# Reading a minibinder's interface with an XRE family regulator

Let us begin with the surface that the binder covered. The target was a bacterial XRE family transcriptional regulator, possibly a single domain of it, and the patch ran from a loop near its N-terminus along the following helix, taking in aromatic and aliphatic side chains from later in the chain. An 80-residue minibinder laid its second and third helices across it.

The target sequence: MIKMVSVVPQPETVKTLREKMGMTETALGAVMGYELRAWQRKEAISDDLSQYNKTSLRPGEYNMLMLIAGVHPDYRLNRAFSPDDMVKDPATAEDVRRLRLALGLKHAEIAALFGYKPASWQTKEKAAQRGVKLKTGEFNFLLLLAGEHPSLQLVEKAK

The starting binder: HEEFEERKRRIAAELEEEAKSLSAEELLAIILAFDAKYQEMYLFSEAKGGTLTEEEKNAPDLTKAMHRVVVRQYKRVLAQ

This is the structural model for those sequences.
């Protein structure tokens, strides 16, 4: 059973992790599948609770960011991260469905882990739906969870 | 209202002093905890749907102030 906290990061946390990695906004944006302006919105500081959800990284992306920054509380990567390790191919509906089933998770369970409502996750698994099924960070995290990432593996940290 | 701002400043100053003795790992764990707490407050606010009490408005503000303090110290530790 996978136990991970589903957390949306504050923009200040995102900026701090990028700086820790020594990466520019452009470079980390590209790693995570964002154009520069879209990435900059993920780091934009706001004093307004109502702005919290509009541009925030989702929990799946946050887990991936913590892994590549080397600071995830529960897991580490089996080797040093390189930007070339990211799978850039878009996730297909079949990929999303197959990987969820490989993990033994119901729609509600995986949706909660990635910060979606169950119905939203079900839509991602439908081949007829147009658009991006998962963001780059989300797809790479899902591949890691399932043990199917082509270049990287999750390693549980010691208690 | 001014009493809350004074309390917020005092709490932030105390946290800043305590944070000086923490490792980068400990500081990041606290940052993650504040991220989680802020998300809980957001979800509460969304579910309530109405006017928040003064305490309900002040708690996210305090949490964000505390988060900023810990992030500032974390950056200092990383720069050493």

Every structure and outcome here was predicted by a model, so treat them as plausible but unmeasured. At each step, mutations were made in the best binder so far, which I will call the parent.

## Step 1. Gln39Tyr

Once Gln39Tyr was in the sequence, predicted affinity was much higher, and the variant became the parent. On the binder's second helix, glutamine had rested against the target's Val7 and Val8 and hydrogen-bonded to the Val8 backbone. Tyrosine gave up that bond but also reached Ser6 and Tyr52, suggesting that a broad ring suited this largely nonpolar patch.

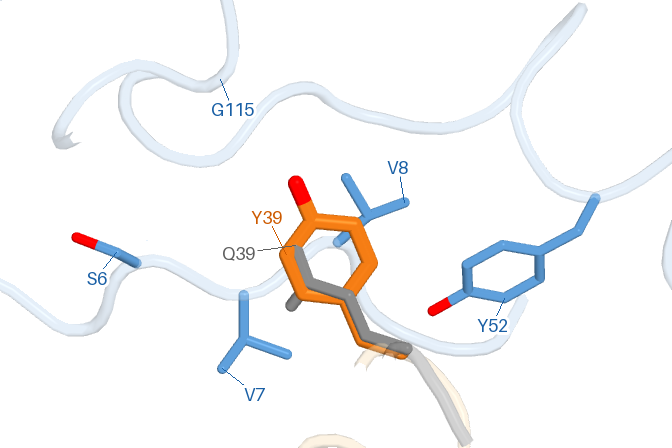
Gln39Tyr, with the old side chain gray, the new one orange, and target residues including Ser6, Val7, Val8 and Tyr52 blue. The close-ups each come from a single predicted structure, whose polar contacts are dashed; the discussion ignores those that don't recur across predictions.

## Step 2. Ala36Ser/Lys64Glu

Predicted affinity for the target after Ala36Ser/Lys64Glu: reduced, so the parent stayed. Either residue at 36 only grazed the target's Val7. On the third helix, glutamate lost lysine's hydrogen bond to the backbone of target Ser46. An acid may have been unwelcome near target Asp47, though neither mutation was tested alone.

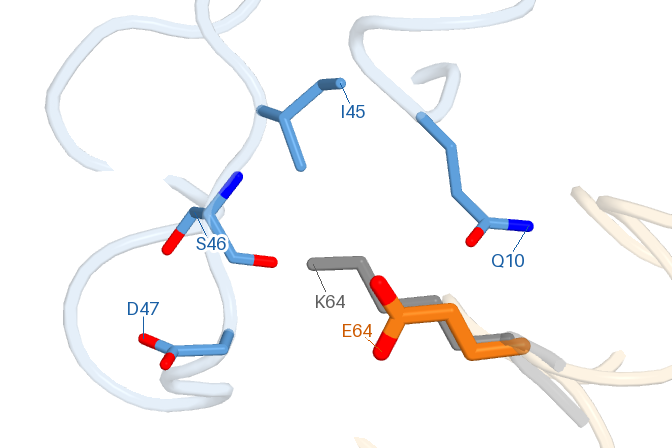
Lys64Glu beside target Gln10, Ser46 and Asp47.

## Step 3. Tyr39Val/Lys75Leu

In silico, the Tyr39Val/Lys75Leu variant's affinity fell far below the parent's. The pair removed both the ring at 39 and a third-helix lysine that had touched target Thr16 and formed a salt bridge with Glu19. The model could not place this binder reliably, leaving no new contacts to interpret.

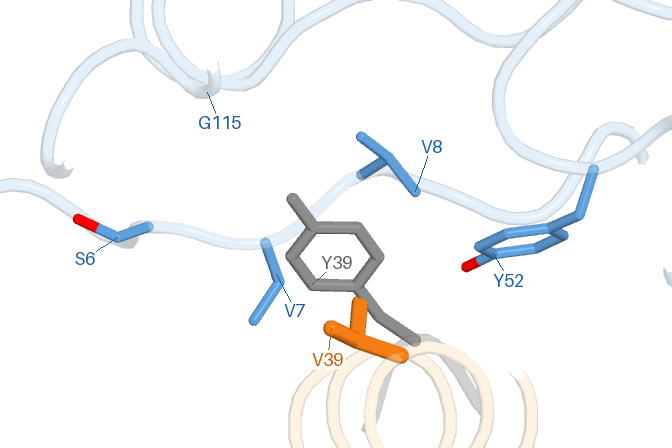
Tyr39Val with target Val7, Val8 and Tyr52.

## Step 4. Lys64Arg

With Lys64Arg in place, expected affinity was essentially unchanged, and lysine stayed. Arginine traded the backbone hydrogen bond at target Ser46 for one at Asp47, adding a salt bridge there. Apparently either positive side chain served.

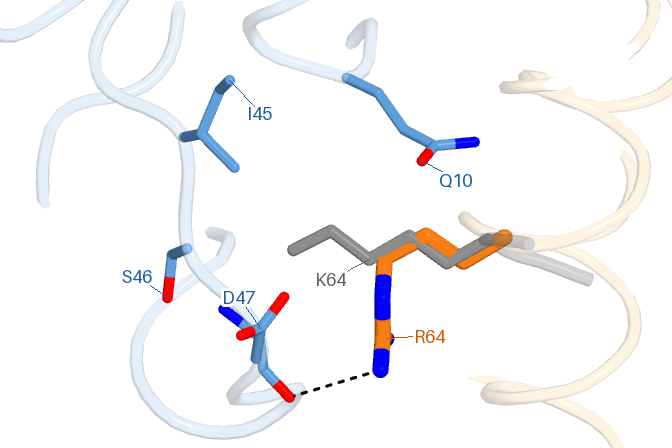
Lys64Arg near target Ser46 and Asp47.

## Step 5. Tyr39Val

Modelled affinity after Tyr39Val alone: sharply reduced. Valine still touched the target's Val8 and Tyr52 but no longer Ser6 or Val7, and the binder's Asp35 lost a hydrogen bond to target Gln10, although other bonds formed nearby. I infer that being hydrophobic was not enough at 39 without reach.

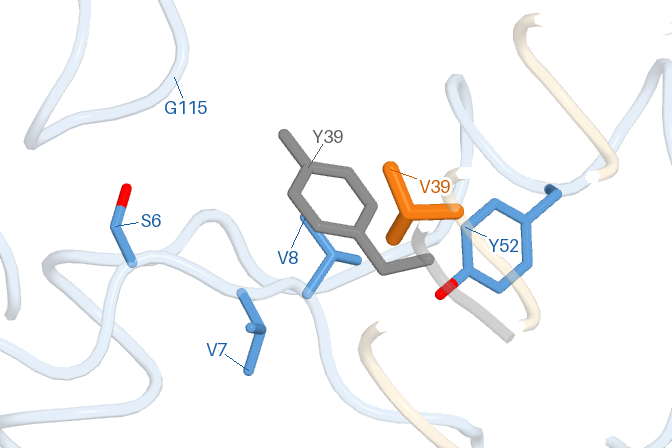
Tyr39Val among target Ser6, Val7, Val8 and Tyr52.

## Step 6. Tyr38Thr

In silico, Tyr38Thr lowered affinity relative to the parent. This second-helix tyrosine had lain against the target's Gln10, Leu49 and Tyr52. Threonine gained a hydrogen bond to Gln10 but let go of Leu49, and the bond probably could not repay the lost packing.

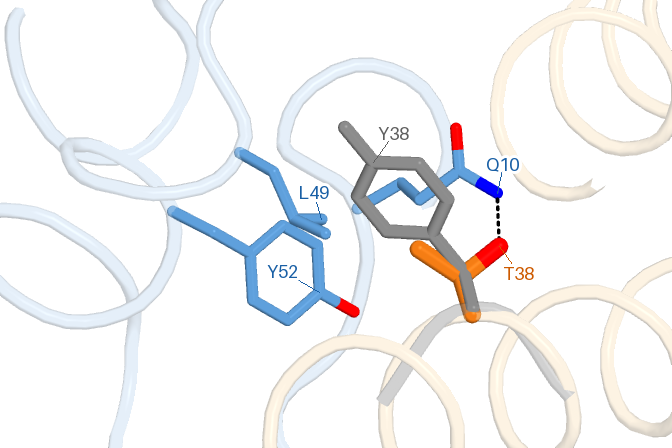
Tyr38Thr facing target Gln10, Leu49 and Tyr52.

## Step 7. His1Ser/Phe34Leu

Once His1Ser/Phe34Leu was in the sequence, predicted affinity was higher, and both mutations were carried forward. Position 1, at the binder's tip, made no lasting target contact, and position 34 only brushed target Gln10, before and after. The binder's Tyr39 even lost touch with target Tyr52, so the contacts did not explain this gain.

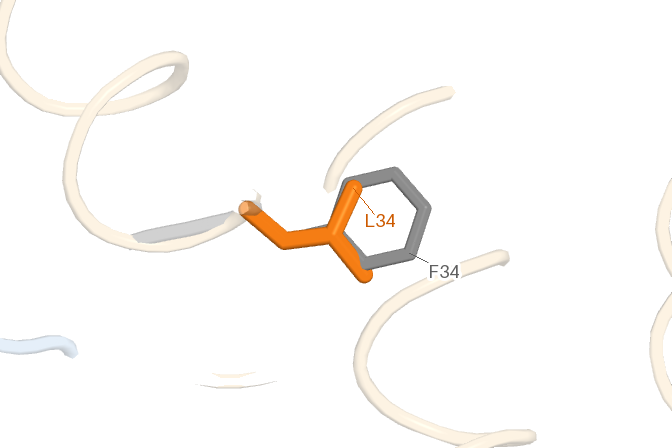
Phe34Leu, with no target residue near enough to draw.

## Step 8. Lys75Leu

Computed affinity after Lys75Leu: about the same, so the parent stood. Leucine kept the packing against target Thr16 but gave up salt bridges to Glu12 and Glu19. Those may have been worth little, or the binder's Lys64 may have compensated through its new bonds to target Gln10 and Glu12.

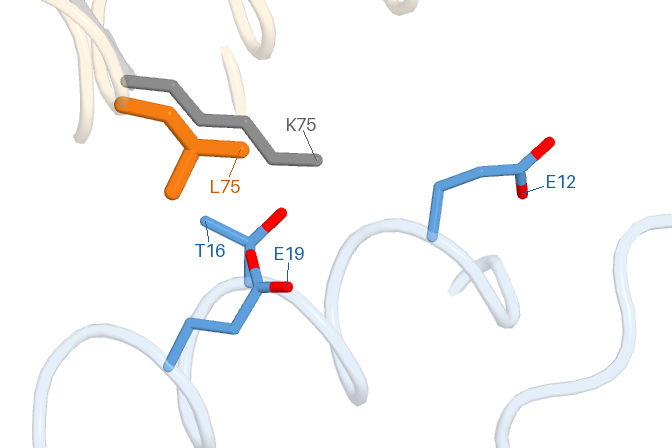
Lys75Leu beside target Glu12, Thr16 and Glu19.

## Step 9. Asp35Ala

In silico, the Asp35Ala variant's affinity declined steeply. From the second helix, aspartate had nestled against the target's Pro9, Gln10 and Thr13, hydrogen-bonding to the Gln10 backbone and to the Gln10 and Thr13 side chains. A methyl group could offer no such bonds, and no dependable binding arrangement emerged.

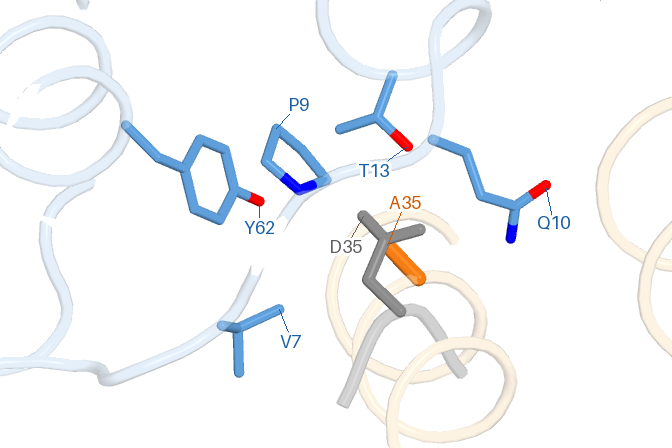
Asp35Ala with target Pro9, Gln10 and Thr13.

## Step 10. Asp35Asn/Tyr42Gln

With Asp35Asn/Tyr42Gln in the sequence, predicted affinity was far lower. The pair neutralized the aspartate and removed a second-helix ring that had covered target Leu49, Tyr52 and Asn53. The binder's placement became uncertain, and this step alone could not divide the blame.

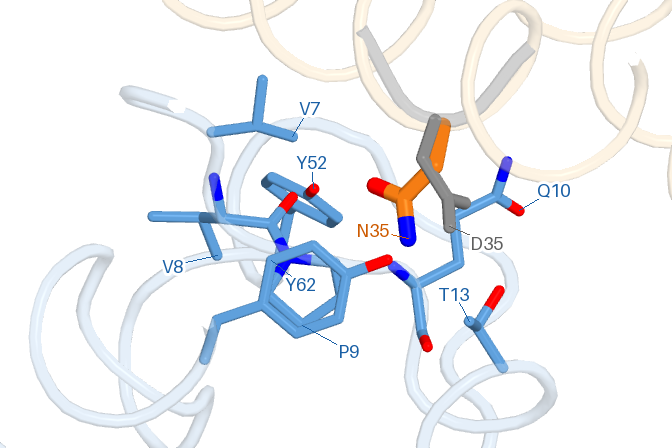
Asp35Asn, overlaid on the earlier design's pose, near target Pro9, Gln10 and Thr13.

## Step 11. Leu32Gln/Asp35Ser

Expected affinity after Leu32Gln/Asp35Ser: greatly reduced. Leucine had lightly touched the target's Tyr62 and Met66, an unpromising setting for polar glutamine, while serine was probably too short to reproduce aspartate's bonds. Either could have contributed, and the model settled on no convincing complex.

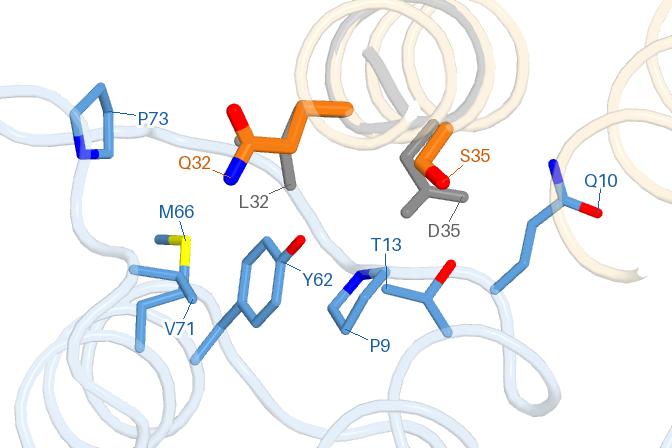
Leu32Gln/Asp35Ser, overlaid on the earlier design's pose, with target Gln10, Thr13, Tyr62 and Met66.

## Step 12. Tyr38Phe

In silico, the Tyr38Phe variant's affinity was on par with the parent's, and tyrosine was retained. Phenylalanine met the same target residues, Gln10, Leu49 and Tyr52. Set beside the threonine result, this suggested that the ring mattered and its hydroxyl was dispensable.

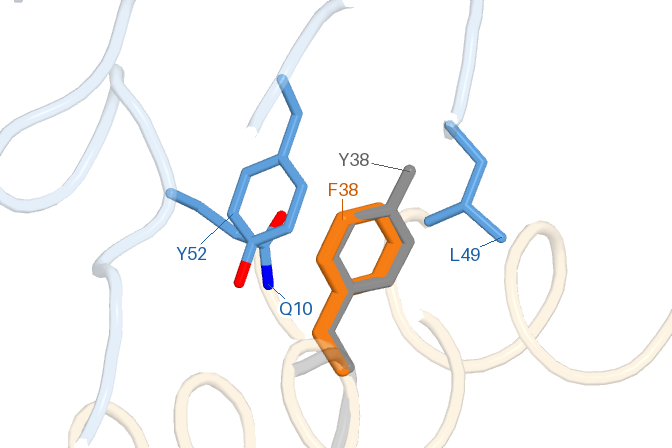
Tyr38Phe facing target Gln10, Leu49 and Tyr52.

## Step 13. Asp35Trp

Once Asp35Trp was introduced, modelled affinity was much lower. The binder sat differently, with tryptophan spread over the target's Val8 through Pro11, plus Leu49 and Tyr52, and without aspartate's hydrogen bonds. Wider contact seemed a poor substitute for a precise polar fit.

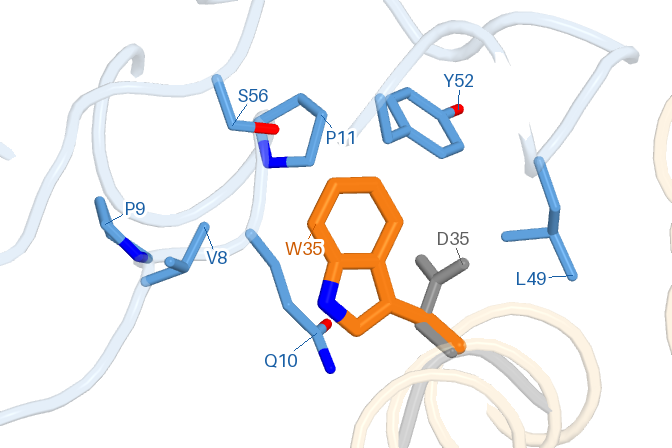
Asp35Trp, with the old binder overlaid on the new pose, near target Val8, Pro9, Gln10, Pro11, Leu49 and Tyr52.

## Step 14. Tyr39Ala/Tyr74Met

Predicted affinity after Tyr39Ala/Tyr74Met: sharply reduced. Alanine touched target Tyr52 but abandoned Val7 and Val8, while methionine, on the third helix, only skimmed target Thr16, where tyrosine had packed. The loss echoed valine at 39, though the mutation at 74 may have shared in it.

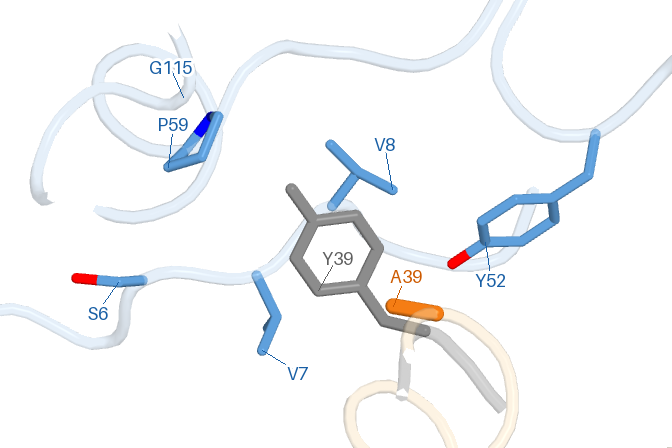
Tyr39Ala with target Val7, Val8 and Tyr52.

## Step 15. Asp35Asn

In silico, Asp35Asn by itself left affinity far below the parent's, and the binder had no trustworthy position. Notice that asparagine nearly matched aspartate in size, but lacked the charge and replaced an acceptor oxygen with a donor group. The target's Gln10 and Thr13 therefore seemed to need the carboxylate itself.

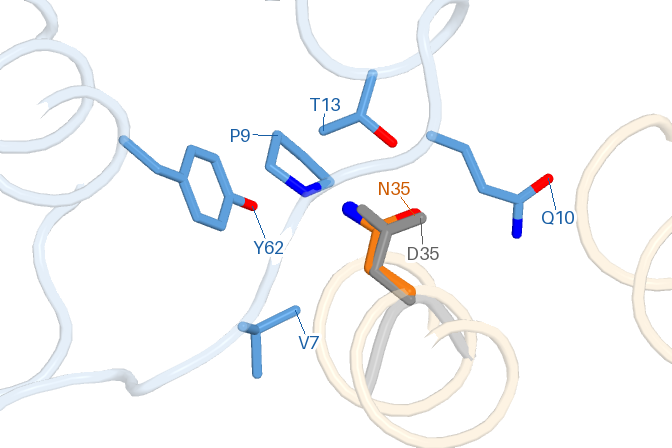
Asp35Asn, overlaid on the earlier design's pose, beside target Gln10, Thr13 and Tyr62.

## Step 16. Leu28Phe

Once Leu28Phe was in the sequence, predicted affinity was higher, and this variant became the parent. Early in the second helix, leucine had reached only the target's Val71; phenylalanine added Leu17 and Met66, presumably filling that hydrophobic patch better. The binder's Leu32 and Ala36 also gained packing against target Val5 and Val7, respectively, and its Asp35 gained a hydrogen bond to target Tyr62.

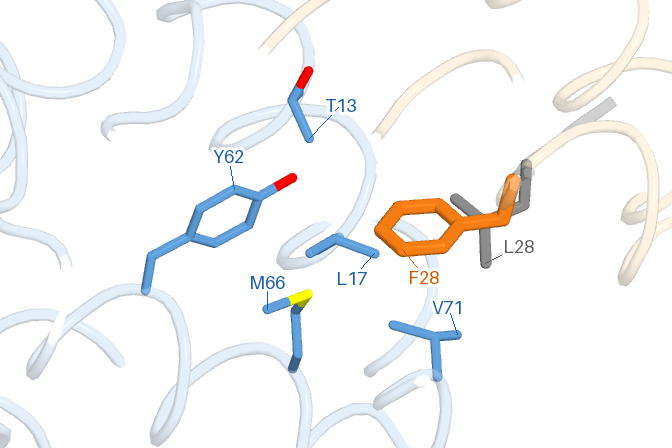
Leu28Phe among target Leu17, Met66 and Val71.

## Step 17. Phe28Ile/Tyr39Met

Computed affinity after Phe28Ile/Tyr39Met: reduced, so both rings stayed. Isoleucine retreated to the target's Val71 alone, whereas methionine kept Val7 and Val8 and added Tyr52. Lost packing at 28 was a plausible cause, but could not be separated from losing the ring at 39.

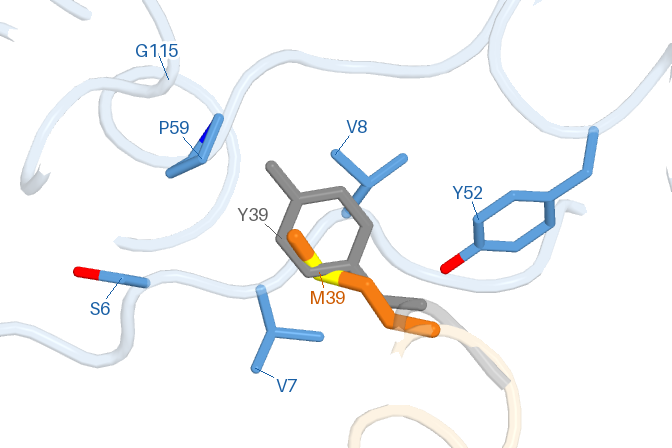
Tyr39Met with target Val7, Val8 and Tyr52.

## Step 18. Tyr42His

In silico, the Tyr42His variant's affinity roughly matched the parent's, and the mutation was not kept. Histidine still lay against target Leu49, Tyr52 and Asn53, exchanging a hydrogen bond to Asn53 for one to the Leu49 backbone. A smaller polar ring apparently did the same job.

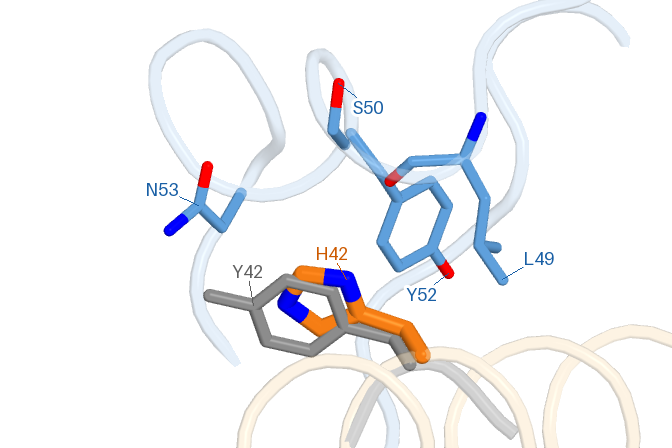
Tyr42His beside target Leu49, Tyr52 and Asn53.

## What this target wanted from a binder

The best design came from step 16. It carried His1Ser/Leu28Phe/Phe34Leu/Gln39Tyr, had a confidently modelled interface, and was predicted to bind far better than the start.

Its sequence: SEEFEERKRRIAAELEEEAKSLSAEELFAIILALDAKYYEMYLFSEAKGGTLTEEEKNAPDLTKAMHRVVVRQYKRVLAQ

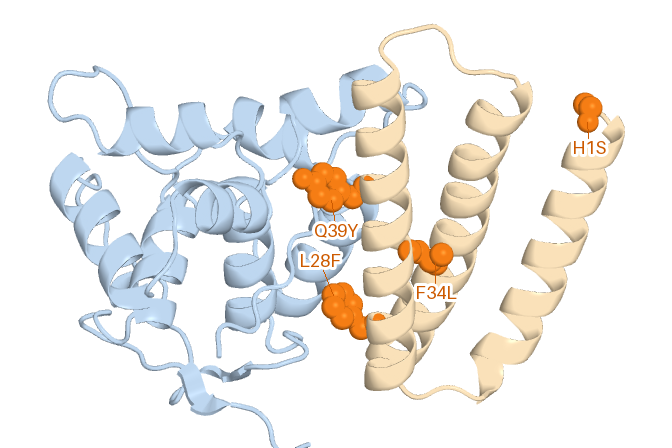
The whole final complex, with the target pale blue, the binder pale orange, and side chains that differ from the start as orange spheres.

So what should you take away? Above all, the predictions favored aspartate at binder position 35, hydrogen-bonded to the target's Gln10, Thr13 and Tyr62. Around it on the second helix, they favored rings: phenylalanine at 28 against target Leu17, Met66 and Val71, tyrosine at 39 over target Val7 and Val8, and tyrosine or phenylalanine at 38. Tyrosine and histidine served about equally at 42. Ser1 and Leu34 helped as a pair, for no clear reason.

The binder's third helix looked more forgiving where single mutations probed it, accepting lysine or arginine at 64 and lysine or leucine at 75. The predictions argued against small side chains at 38 or 39, more tentatively against an acid at 64, and most consistently against replacing Asp35, even with something as similar as asparagine.